The chemical problem at this site is one of mixed charge and exposed hydrophobic surface. Acidic and basic side chains lie among aromatic and aliphatic ones, spread over helices, strands and loops. A binder has to cover the nonpolar parts while giving each charged group it buries something in return for the water it loses.

The target is a polymerase nucleotidyl transferase domain-containing protein from Arsenicibacter rosenii, possibly just one domain of it, and the binder is an antibody Fv. All structures and changes in binding described here come from computation, not experiment.

Target sequence: MPYGAVVLPPETVSEVFVWNEQRQRLWDSYLCFKRKLRDLLLVDCRYWIDGSFSTKKDNPGDIDIVVLIPYEEFTKNIDQLKLLRRSVADVDCYFVETFPPEHPRYNIAKADELTWYYFFRTDRRKRLKGFIEINW

Starting design: VH: EVQLQQSGVELVRAGSSVKMSCKASGYTLTDFAMNWVKQRPGQGLEWIGYNDPYYGLIAYNEKFKGKTTLTVDKSSSTAYMQLRSLTSEDSAVYFCARALGRISPGLLGYWGQGTTLTVSS VL: DIQMTQIPSSLSASLGDRVSISCRASQDISRYLNWYQQKPDGTIKLLIYFNRMLNSGVPSRFSGSGSGTDYSLTISNLEQEDIATYFCQQSFDDPYTFGGGTKLEIK

The predicted pose of the binder on its target:
């Protein structure tokens, strides 16, 4: 897998990373989460997928995601996003608020985004690795 | 550099109120949640609440909801916590703590030095 | 409220040792688990957040592990400056609760 974010359509992710029953269960949990989030926000978001799901491990225990949410949708839905985060088993979810480049808070939010990018780009031994980005 | 400078030692009478300050520098006060934490002598840490001026949200631990008021003054870059109807149980060190980032208001990235409150009868 | 149970309450070890502190949440907190260090002078700083992310300026001999409800802080190669009380905290849901603390002493 290439280093850094690999942008894939959802069908390619399922074809490449879902090769057994446990991985199918995690993928279904992610799709359940994505559906709930889409119903809440009425827009699609960028998703980063990391952890053992994005590796060759046969039986990962959970699926780690970062959801990059435009600041308008985050502000409108902050309480419901907290509830959603708790609503799907086996999905460990973290939110990142995003701003357009011209917004006064762009740099502060970008610093948060880069922190998660770096965290997902490295393993437990701080070596570089890839992770999956899904743009729905 | 982010710095949080708290007011010093407070000695107050039971039944009165106190308002503690937390002056922020090195960042814009309204961009991050400011939390408050209580530590009684020899005891652990207890989250009181936060004020997030950007979202206009204030959250309290239910134990403190009738006891405390959290405010900010944008012009002086200062957050405040008022405690009322003081008793000896309120004698503690109180910390202000700024959220590390914008998304997790309870993730306490930067801490003040603490204000020691002693309530006398 | 999410209860955080921290074990042990105190710990004595030698310089250069490796120690671990356990933290258990009463429900799944999805790695929203943070570790703080309180020095003897009372000052507090964030060590590790989201279970595994090392805060800026924190030595790499500090590490976090675990998931779900069971988490741990490991300090390798203990140094004199590590004399402190350590607290875990969940930031998953308010009220953002802390463990009871672990006082670390160097013998």
């Amino acid at each position: 897998m290439p280093y850094g974010a690999v942008v894939l359509p959802p069908e390619t992710v399922s074809e490449v990373f879902v090769w057994n029953e446990q991985r199918q269960r995690l993928w279904d949990s992610y799709l359940c989460f994505k559906r709930k989030l889409r119903d809440l926000l009425l827009v699609d978001c960028r998703y980063w997928i990391d952890g053992s799901f994005s590796t060759k491990k046969d039986n990962p225990g959970d699926i780690d995601i970062v959801v990059l949410i435009p600041y308008e949708e985050f502000t409108k839905n902050i309480d419901q996003l907290k509830l959603l985060r708790r609503s799907v088993a086996d999905v460990d979810c973290y939110f990142v608020e995003t701003f357009p480049p011209e917004h006064p808070r762009y740099n502060i939010a970008k610093a948060d985004e880069l922190t998660w990018y770096y965290f997902f780009r490295t393993d437990r031994r701080k070596r570089l690795k890839g992770f999956i980005e899904i743009n729905w | 550099e982010v710095q949080l400078q708290q007011s010093g030692v407070e000695l107050v009478r039971a039944g009165s109120s106190v308002k503690m300050s937390c002056k922020a520098s090195g960042y814009t006060l309204t961009d991050f949640a400011m939390n408050w934490v209580k530590q009684r002598p020899g005891q652990g840490l207890e989250w009181i609440g936060y004020n997030d001026p950007y979202y206009g949200l204030i959250a309290y631990n239910e134990k403190f909801k009738g006891k405390t008021t959290l405010t900010v003054d944008k012009s002086s870059s200062t957050a405040y916590m008022q405690l009322r109807s003081l008793t000896s149980e309120d004698s503690a060190v109180y910390f202000c703590a700024r959220a590390l980032g914008r998304i997790s208001p309870g993730l306490l990235g930067y801490w003040g030095q603490g204000t020691t409150l002693t309530v006398s009868s | 409220d999410i209860q955080m149970t921290q074990i042990p309450s105190s710990l004595s070890a030698s310089l250069g040792d490796r120690v671990s502190i356990s933290c258990r949440a009463s429900q799944d907190i999805s790695r929203y688990l943070n570790w703080y260090q309180q020095k003897p002078d009372g000052t507090i700083k964030l060590l590790i957040y989201f279970n595994r992310m090392l805060n800026s300026g924190v030595p790499s001999r500090f590490s976090g592990s675990g998931s779900g409800t069971d988490y741990s802080l490991t300090i390798s190669n203990l140094e004199q400056e590590d004399i402190a009380t350590y607290f875990c905290q969940q930031s998953f849901d308010d009220p953002y609760t802390f463990g009871g603390g672990t006082k670390l002493e160097i013998k």

Numbering runs sequentially along each chain and follows no antibody scheme. Binder residues carry the prefix VH or VL, and residues without a prefix belong to the target.

In the starting model, VH covers the helical residues F74, T75 and I78 and reaches E97, R105, I108 and D112. VL faces the acidic group of D62, D64 and D92, the basic pair R85 and R86, and the aromatic rings of Y94, W116 and F119.

## Candidate 1: VH R102Y and VL R31Y

Replacing two arginines with tyrosine, VH R102Y and VL R31Y, is expected to reduce affinity sharply. VH R102, in CDR-H3, starts with a salt bridge to E97, contact with I108 and a backbone hydrogen bond to D112, though it sits close to the like charge of R105. VL R31, in CDR-L1, pairs with D62, D64 and D92.

The edited antibody cannot be placed reliably on the target, so its contacts are unknown. Leaving the aspartate cluster without a cation is a plausible cause, but the pair does not separate the two edits. Neither is kept.

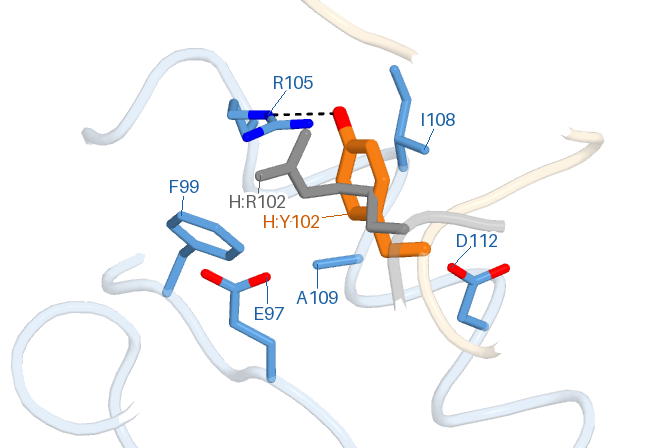
VH R102Y is shown near E97, R105, I108 and D112, with the old side chain in gray, the new one in orange and target residues in blue. These views use one predicted model apiece and draw its polar contacts as dashes; the text counts only contacts that most of the models share.

## Candidate 2: VL F92L

VL F92L scores below the starting design. The phenylalanine in CDR-L3 lies against R85 and R86, and its backbone hydrogen-bonds to R85. With leucine, the model gives no dependable binding arrangement. Both residues are hydrophobic, so the inference is that these arginines prefer a flat aromatic face to a branched chain. Phenylalanine stays.

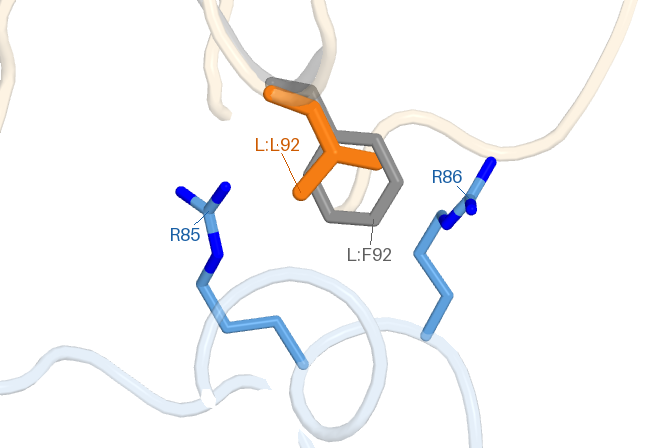
VL F92L is shown with R85 and R86.

## Candidate 3: VL F50Y

With VL F50Y, predicted affinity is essentially unchanged. This CDR-L2 ring rests against Y94 and W116 both before and after the edit. The added hydroxyl finds no evident partner, which suggests that the ring does the work. The edit is not carried forward.

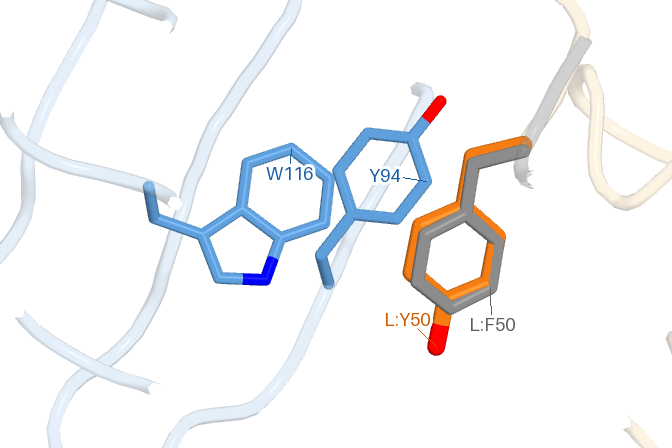
VL F50Y is shown with Y94 and W116.

## Candidate 4: VL S30N and VL D93L

The predicted effect of VL S30N together with VL D93L is strongly negative. In the starting design, VL S30 in CDR-L1 hydrogen-bonds to D92 and, through its backbone, to Y94. VL D93 in CDR-L3 forms a salt bridge with R86.

The new complex is too uncertain to read. Leucine cannot pair with arginine, and asparagine may be too bulky for the serine's place, but either edit could be responsible. Both are dropped.

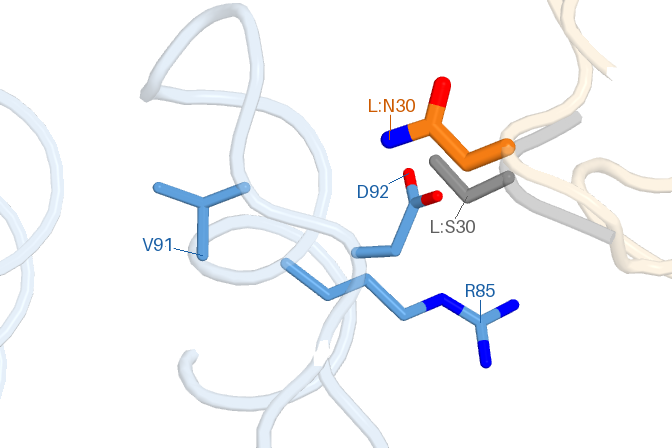
VL S30N is shown with R85, V91 and D92.

## Candidate 5: VL Y32Q

VL Y32Q scores about level with the starting design. The CDR-L1 tyrosine touches R85 and Y94 and hydrogen-bonds to the backbone of C93, whereas glutamine retains only the contact with Y94. The contacts do not explain why this loss costs so little. Tyrosine is retained.

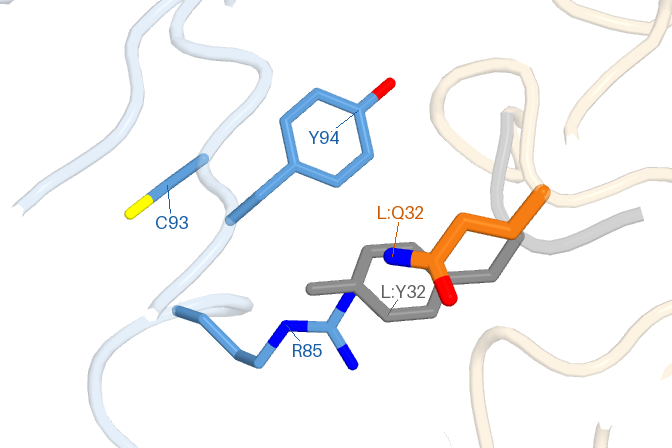
VL Y32Q is shown with R85, C93 and Y94.

## Candidate 6: VL Y96E

For VL Y96E, the predicted effect is neutral. This CDR-L3 tyrosine only grazes K82, and glutamate makes no lasting contact with the target, so a nearby opposite charge does not guarantee a salt bridge.

Elsewhere, VL R52 gains a salt bridge to D64 and the backbone of VL S91 a hydrogen bond to R85, while VL F92 loses its packing against R85. These shifts may offset one another. The edit is not kept.

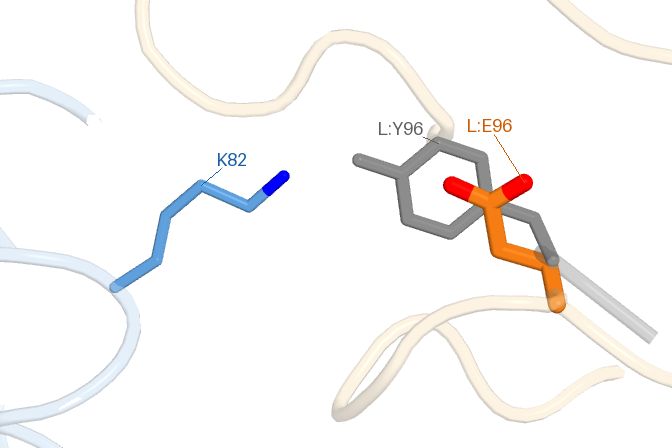
VL Y96E is shown with K82.

## Candidate 7: VL D94L

VL D94L is predicted to weaken binding greatly. This CDR-L3 aspartate has only a marginal contact with K82, and the leucine variant yields no trustworthy complex. So small a contact hardly explains so large an effect. The negative charge may complement the basic patch around K82, or aspartate may help shape the loop. The starting design remains the best design so far.

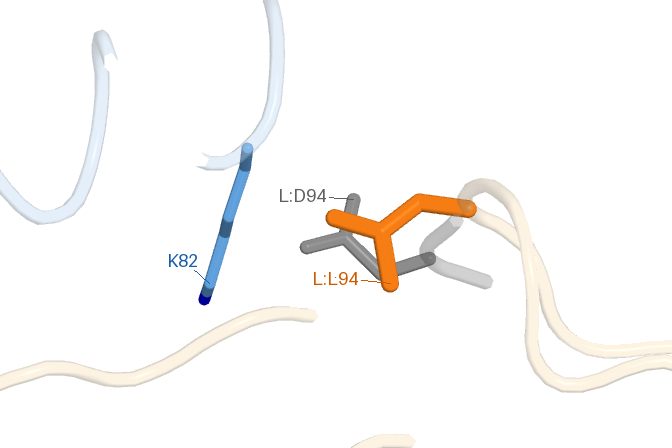
VL D94L is shown with K82.

## Candidate 8: VH D31I

VH D31I is expected to reduce affinity. The aspartate in CDR-H1 forms a salt bridge with R105, which isoleucine cannot replace, and the variant's position on the target is uncertain. The likely lesson is that a hydrophobic side chain does not make up for this charge pair, even with I108 nearby. Aspartate stays.

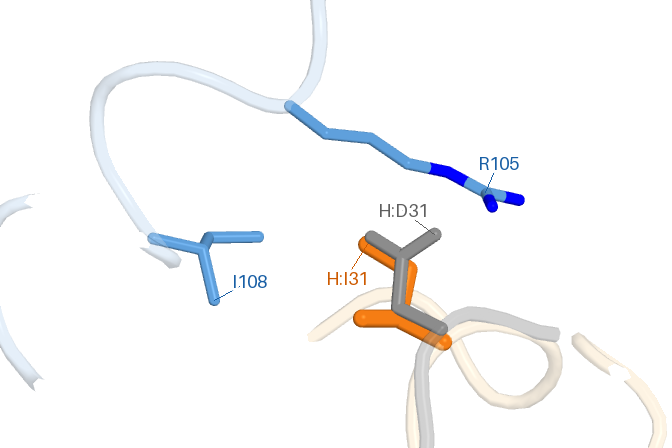
VH D31I is shown with R105 and I108.

## Candidate 9: VL R31K

VL R31K is predicted to strengthen binding. Lysine preserves the arginine's salt bridges to D62, D64 and D92, and adds close packing against D92. Its compact ammonium group may fit among the carboxylates better than the broad guanidinium does. This candidate becomes the best design so far.

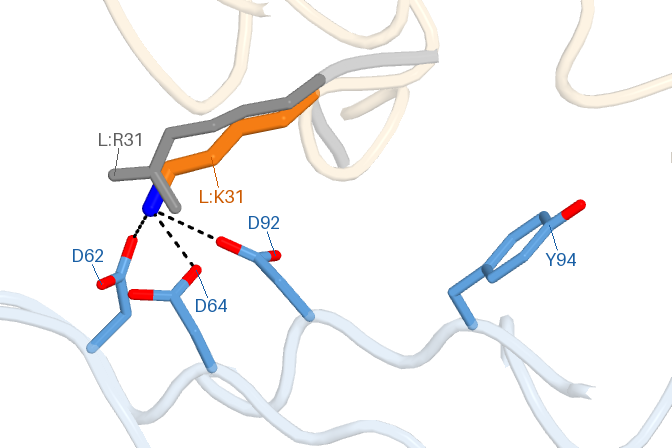
VL R31K is shown with D62, D64, D92 and Y94.

## Candidate 10: VH R102S

Added to that design, VH R102S has a positive predicted effect. The arginine pairs with E97 and touches I108, but also holds its charge close to R105. Serine gives up those contacts and hydrogen-bonds to D112 through both its side chain and its backbone. Backbone hydrogen bonds also appear from VH D31 to R105 and from VL S30 to Y94.

Relief of repulsion and crowding near R105 probably outweighs the lost salt bridge. An ion pair has to be judged along with its neighbors. The edit is carried forward.

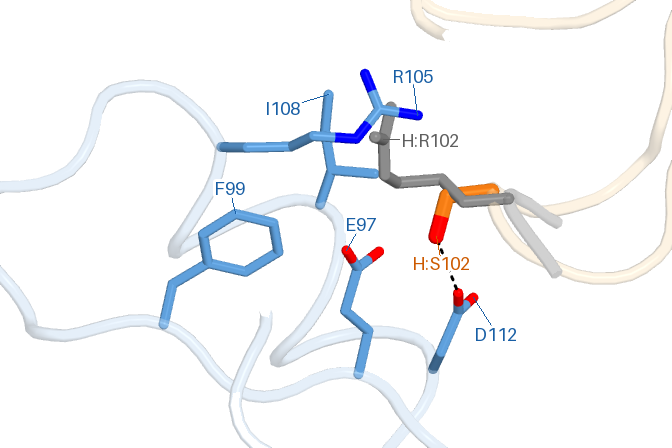
VH R102S is shown with E97, F99, R105, I108 and D112.

## Candidate 11: VH G101K and VH I103V

The CDR-H3 pair VH G101K and VH I103V is expected to enhance affinity. Glycine scarcely reaches D112, while lysine lies against it and forms a salt bridge. Valine keeps the isoleucine's contacts with F74 and E97 using a smaller side chain.

VH S102 trades its hydrogen bonds with D112 for one with R105, VH Y55 gains contact with T75, and VL S30 loses its backbone bond to Y94. The new salt bridge is a tempting explanation, but this comparison cannot credit either edit alone. Both enter the best design so far.

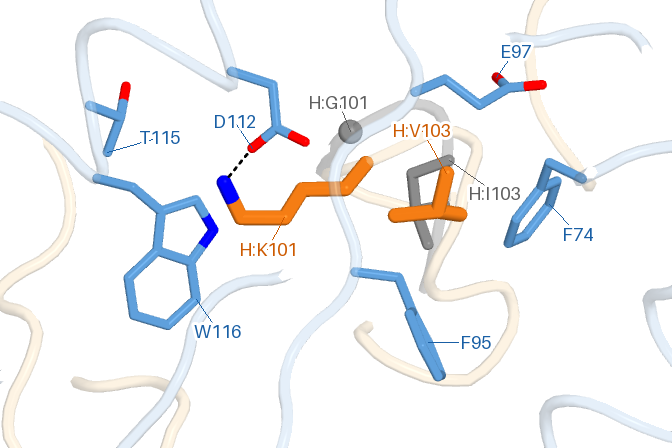
VH I103V and VH G101K are shown with F74, F95, E97, D112, T115 and W116.

## Candidate 12: VH Y54Q and VL Y32I

Together, VH Y54Q and VL Y32I score below the best design so far. In CDR-H2, glutamine keeps the tyrosine's contact with R105 and adds a hydrogen bond to it. In CDR-L1, isoleucine still touches R85 but loses Y94 and the bond to the C93 backbone, and VL S30 loses its bond to D92.

Glutamine at VL 32 kept the Y94 contact and was tolerated, so losing that contact may matter here, although the VH edit could also be the cause. Neither is kept.

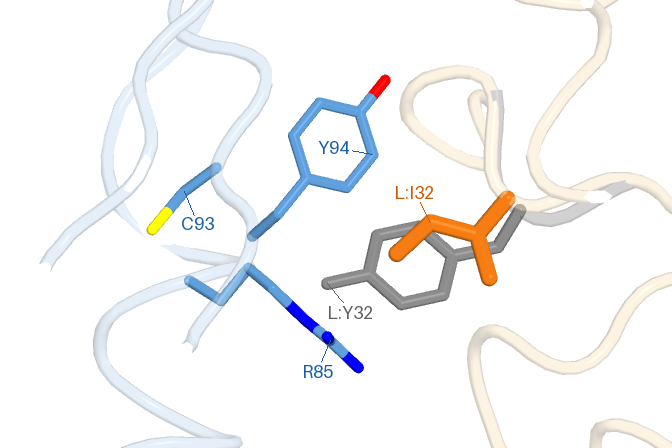
VL Y32I is shown with R85, C93 and Y94.

## Candidate 13: VH K101N

VH K101N leaves predicted binding about where it was. Asparagine still rests against D112, but the salt bridge disappears, as does the hydrogen bond from VH S102 to R105. The lysine's charge therefore seems dispensable. The gain in candidate 11 may instead come from filling the space beside D112, from the valine, or from both. Lysine stays.

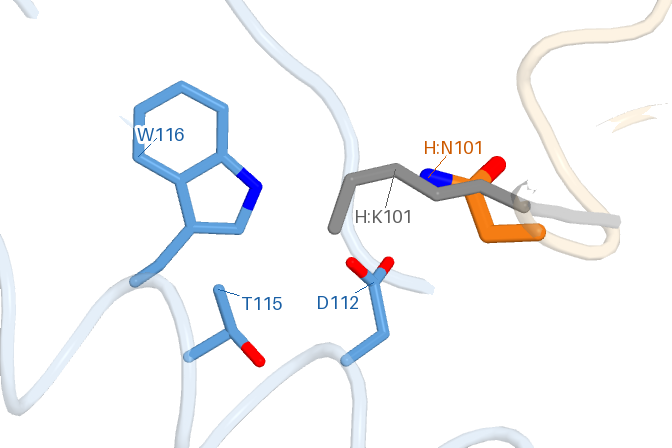
VH K101N is shown with D112, T115 and W116.

## Candidate 14: VL F92Y

VL F92Y scores on a par with the best design so far. Tyrosine reproduces the packing against R85 and R86 and the backbone bond to R85, while VL Y32 gains a hydrogen bond to R85. Set beside the leucine result, this supports a preference for an aromatic ring, with or without a hydroxyl. Phenylalanine is retained.

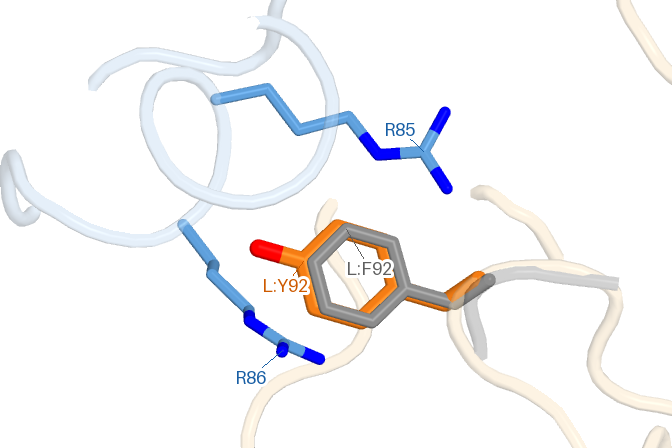
VL F92Y is shown with R85 and R86.

## Candidate 15: VH D31R

Reversing a charge with VH D31R is predicted to weaken binding. Arginine keeps the aspartate's contact with I108 but loses both the salt bridge and the backbone hydrogen bond to R105. VH S102 also lets go of R105.

New hydrogen bonds, from VH Y54 and VH S102 to E97 and from VL Y32 to R85, evidently do not compensate. As with isoleucine, the probable cause is that R105 loses its acidic partner. The edit is dropped.

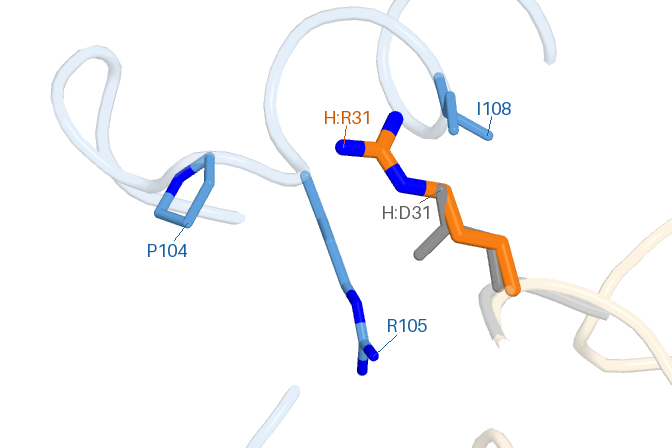
VH D31R is shown with P104, R105 and I108.

## The resulting design

The best design overall is candidate 11, which carries VL R31K, VH G101K, VH R102S and VH I103V. It is predicted to bind far more strongly than the starting design, and its interface is modelled with confidence. In this model, VL D94 forms a salt bridge with K82, which fits its sensitivity to replacement.

Final design: VH: EVQLQQSGVELVRAGSSVKMSCKASGYTLTDFAMNWVKQRPGQGLEWIGYNDPYYGLIAYNEKFKGKTTLTVDKSSSTAYMQLRSLTSEDSAVYFCARALKSVSPGLLGYWGQGTTLTVSS VL: DIQMTQIPSSLSASLGDRVSISCRASQDISKYLNWYQQKPDGTIKLLIYFNRMLNSGVPSRFSGSGSGTDYSLTISNLEQEDIATYFCQQSFDDPYTFGGGTKLEIK

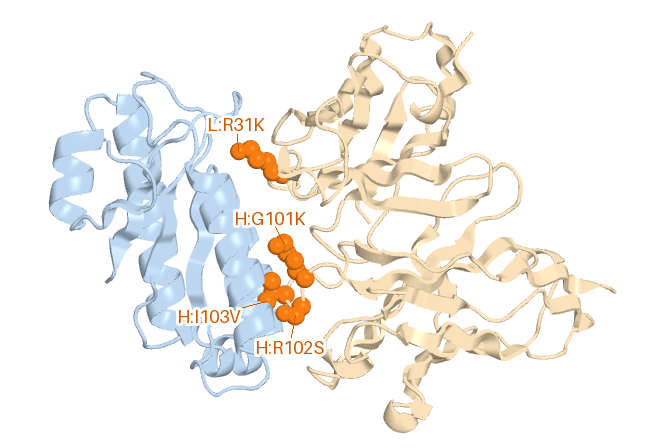
The whole final complex is shown with the target in pale blue, the binder in pale orange and the side chains that differ from the start as orange spheres.

## What this target wants

The predictions favor charges matched to each local patch. The cluster of D62, D64 and D92 suits a cation at VL 31, with lysine preferred to arginine. R105 suits aspartate at VH 31 and a small, neutral, polar residue at VH 102. The basic surface of K82 and R86 suits aspartate at VL 94 and probably at VL 93, though the latter was changed only as part of a pair.

They also favor an aromatic ring at VL 92 against R85 and R86, and accept phenylalanine or tyrosine at VL 50 against Y94 and W116. Lysine and asparagine serve about equally at VH 101, valine fits at VH 103, and VL 32 and VL 96 tolerate some change. VH Y55 and VH L57 cover the helix around I78, and VL M53 meets W116 and F119, but these positions are untested.

The predictions argue against placing positive charge beside R105, swapping the interface aspartates for hydrophobic residues, and replacing the ring at VL 92 with an aliphatic chain.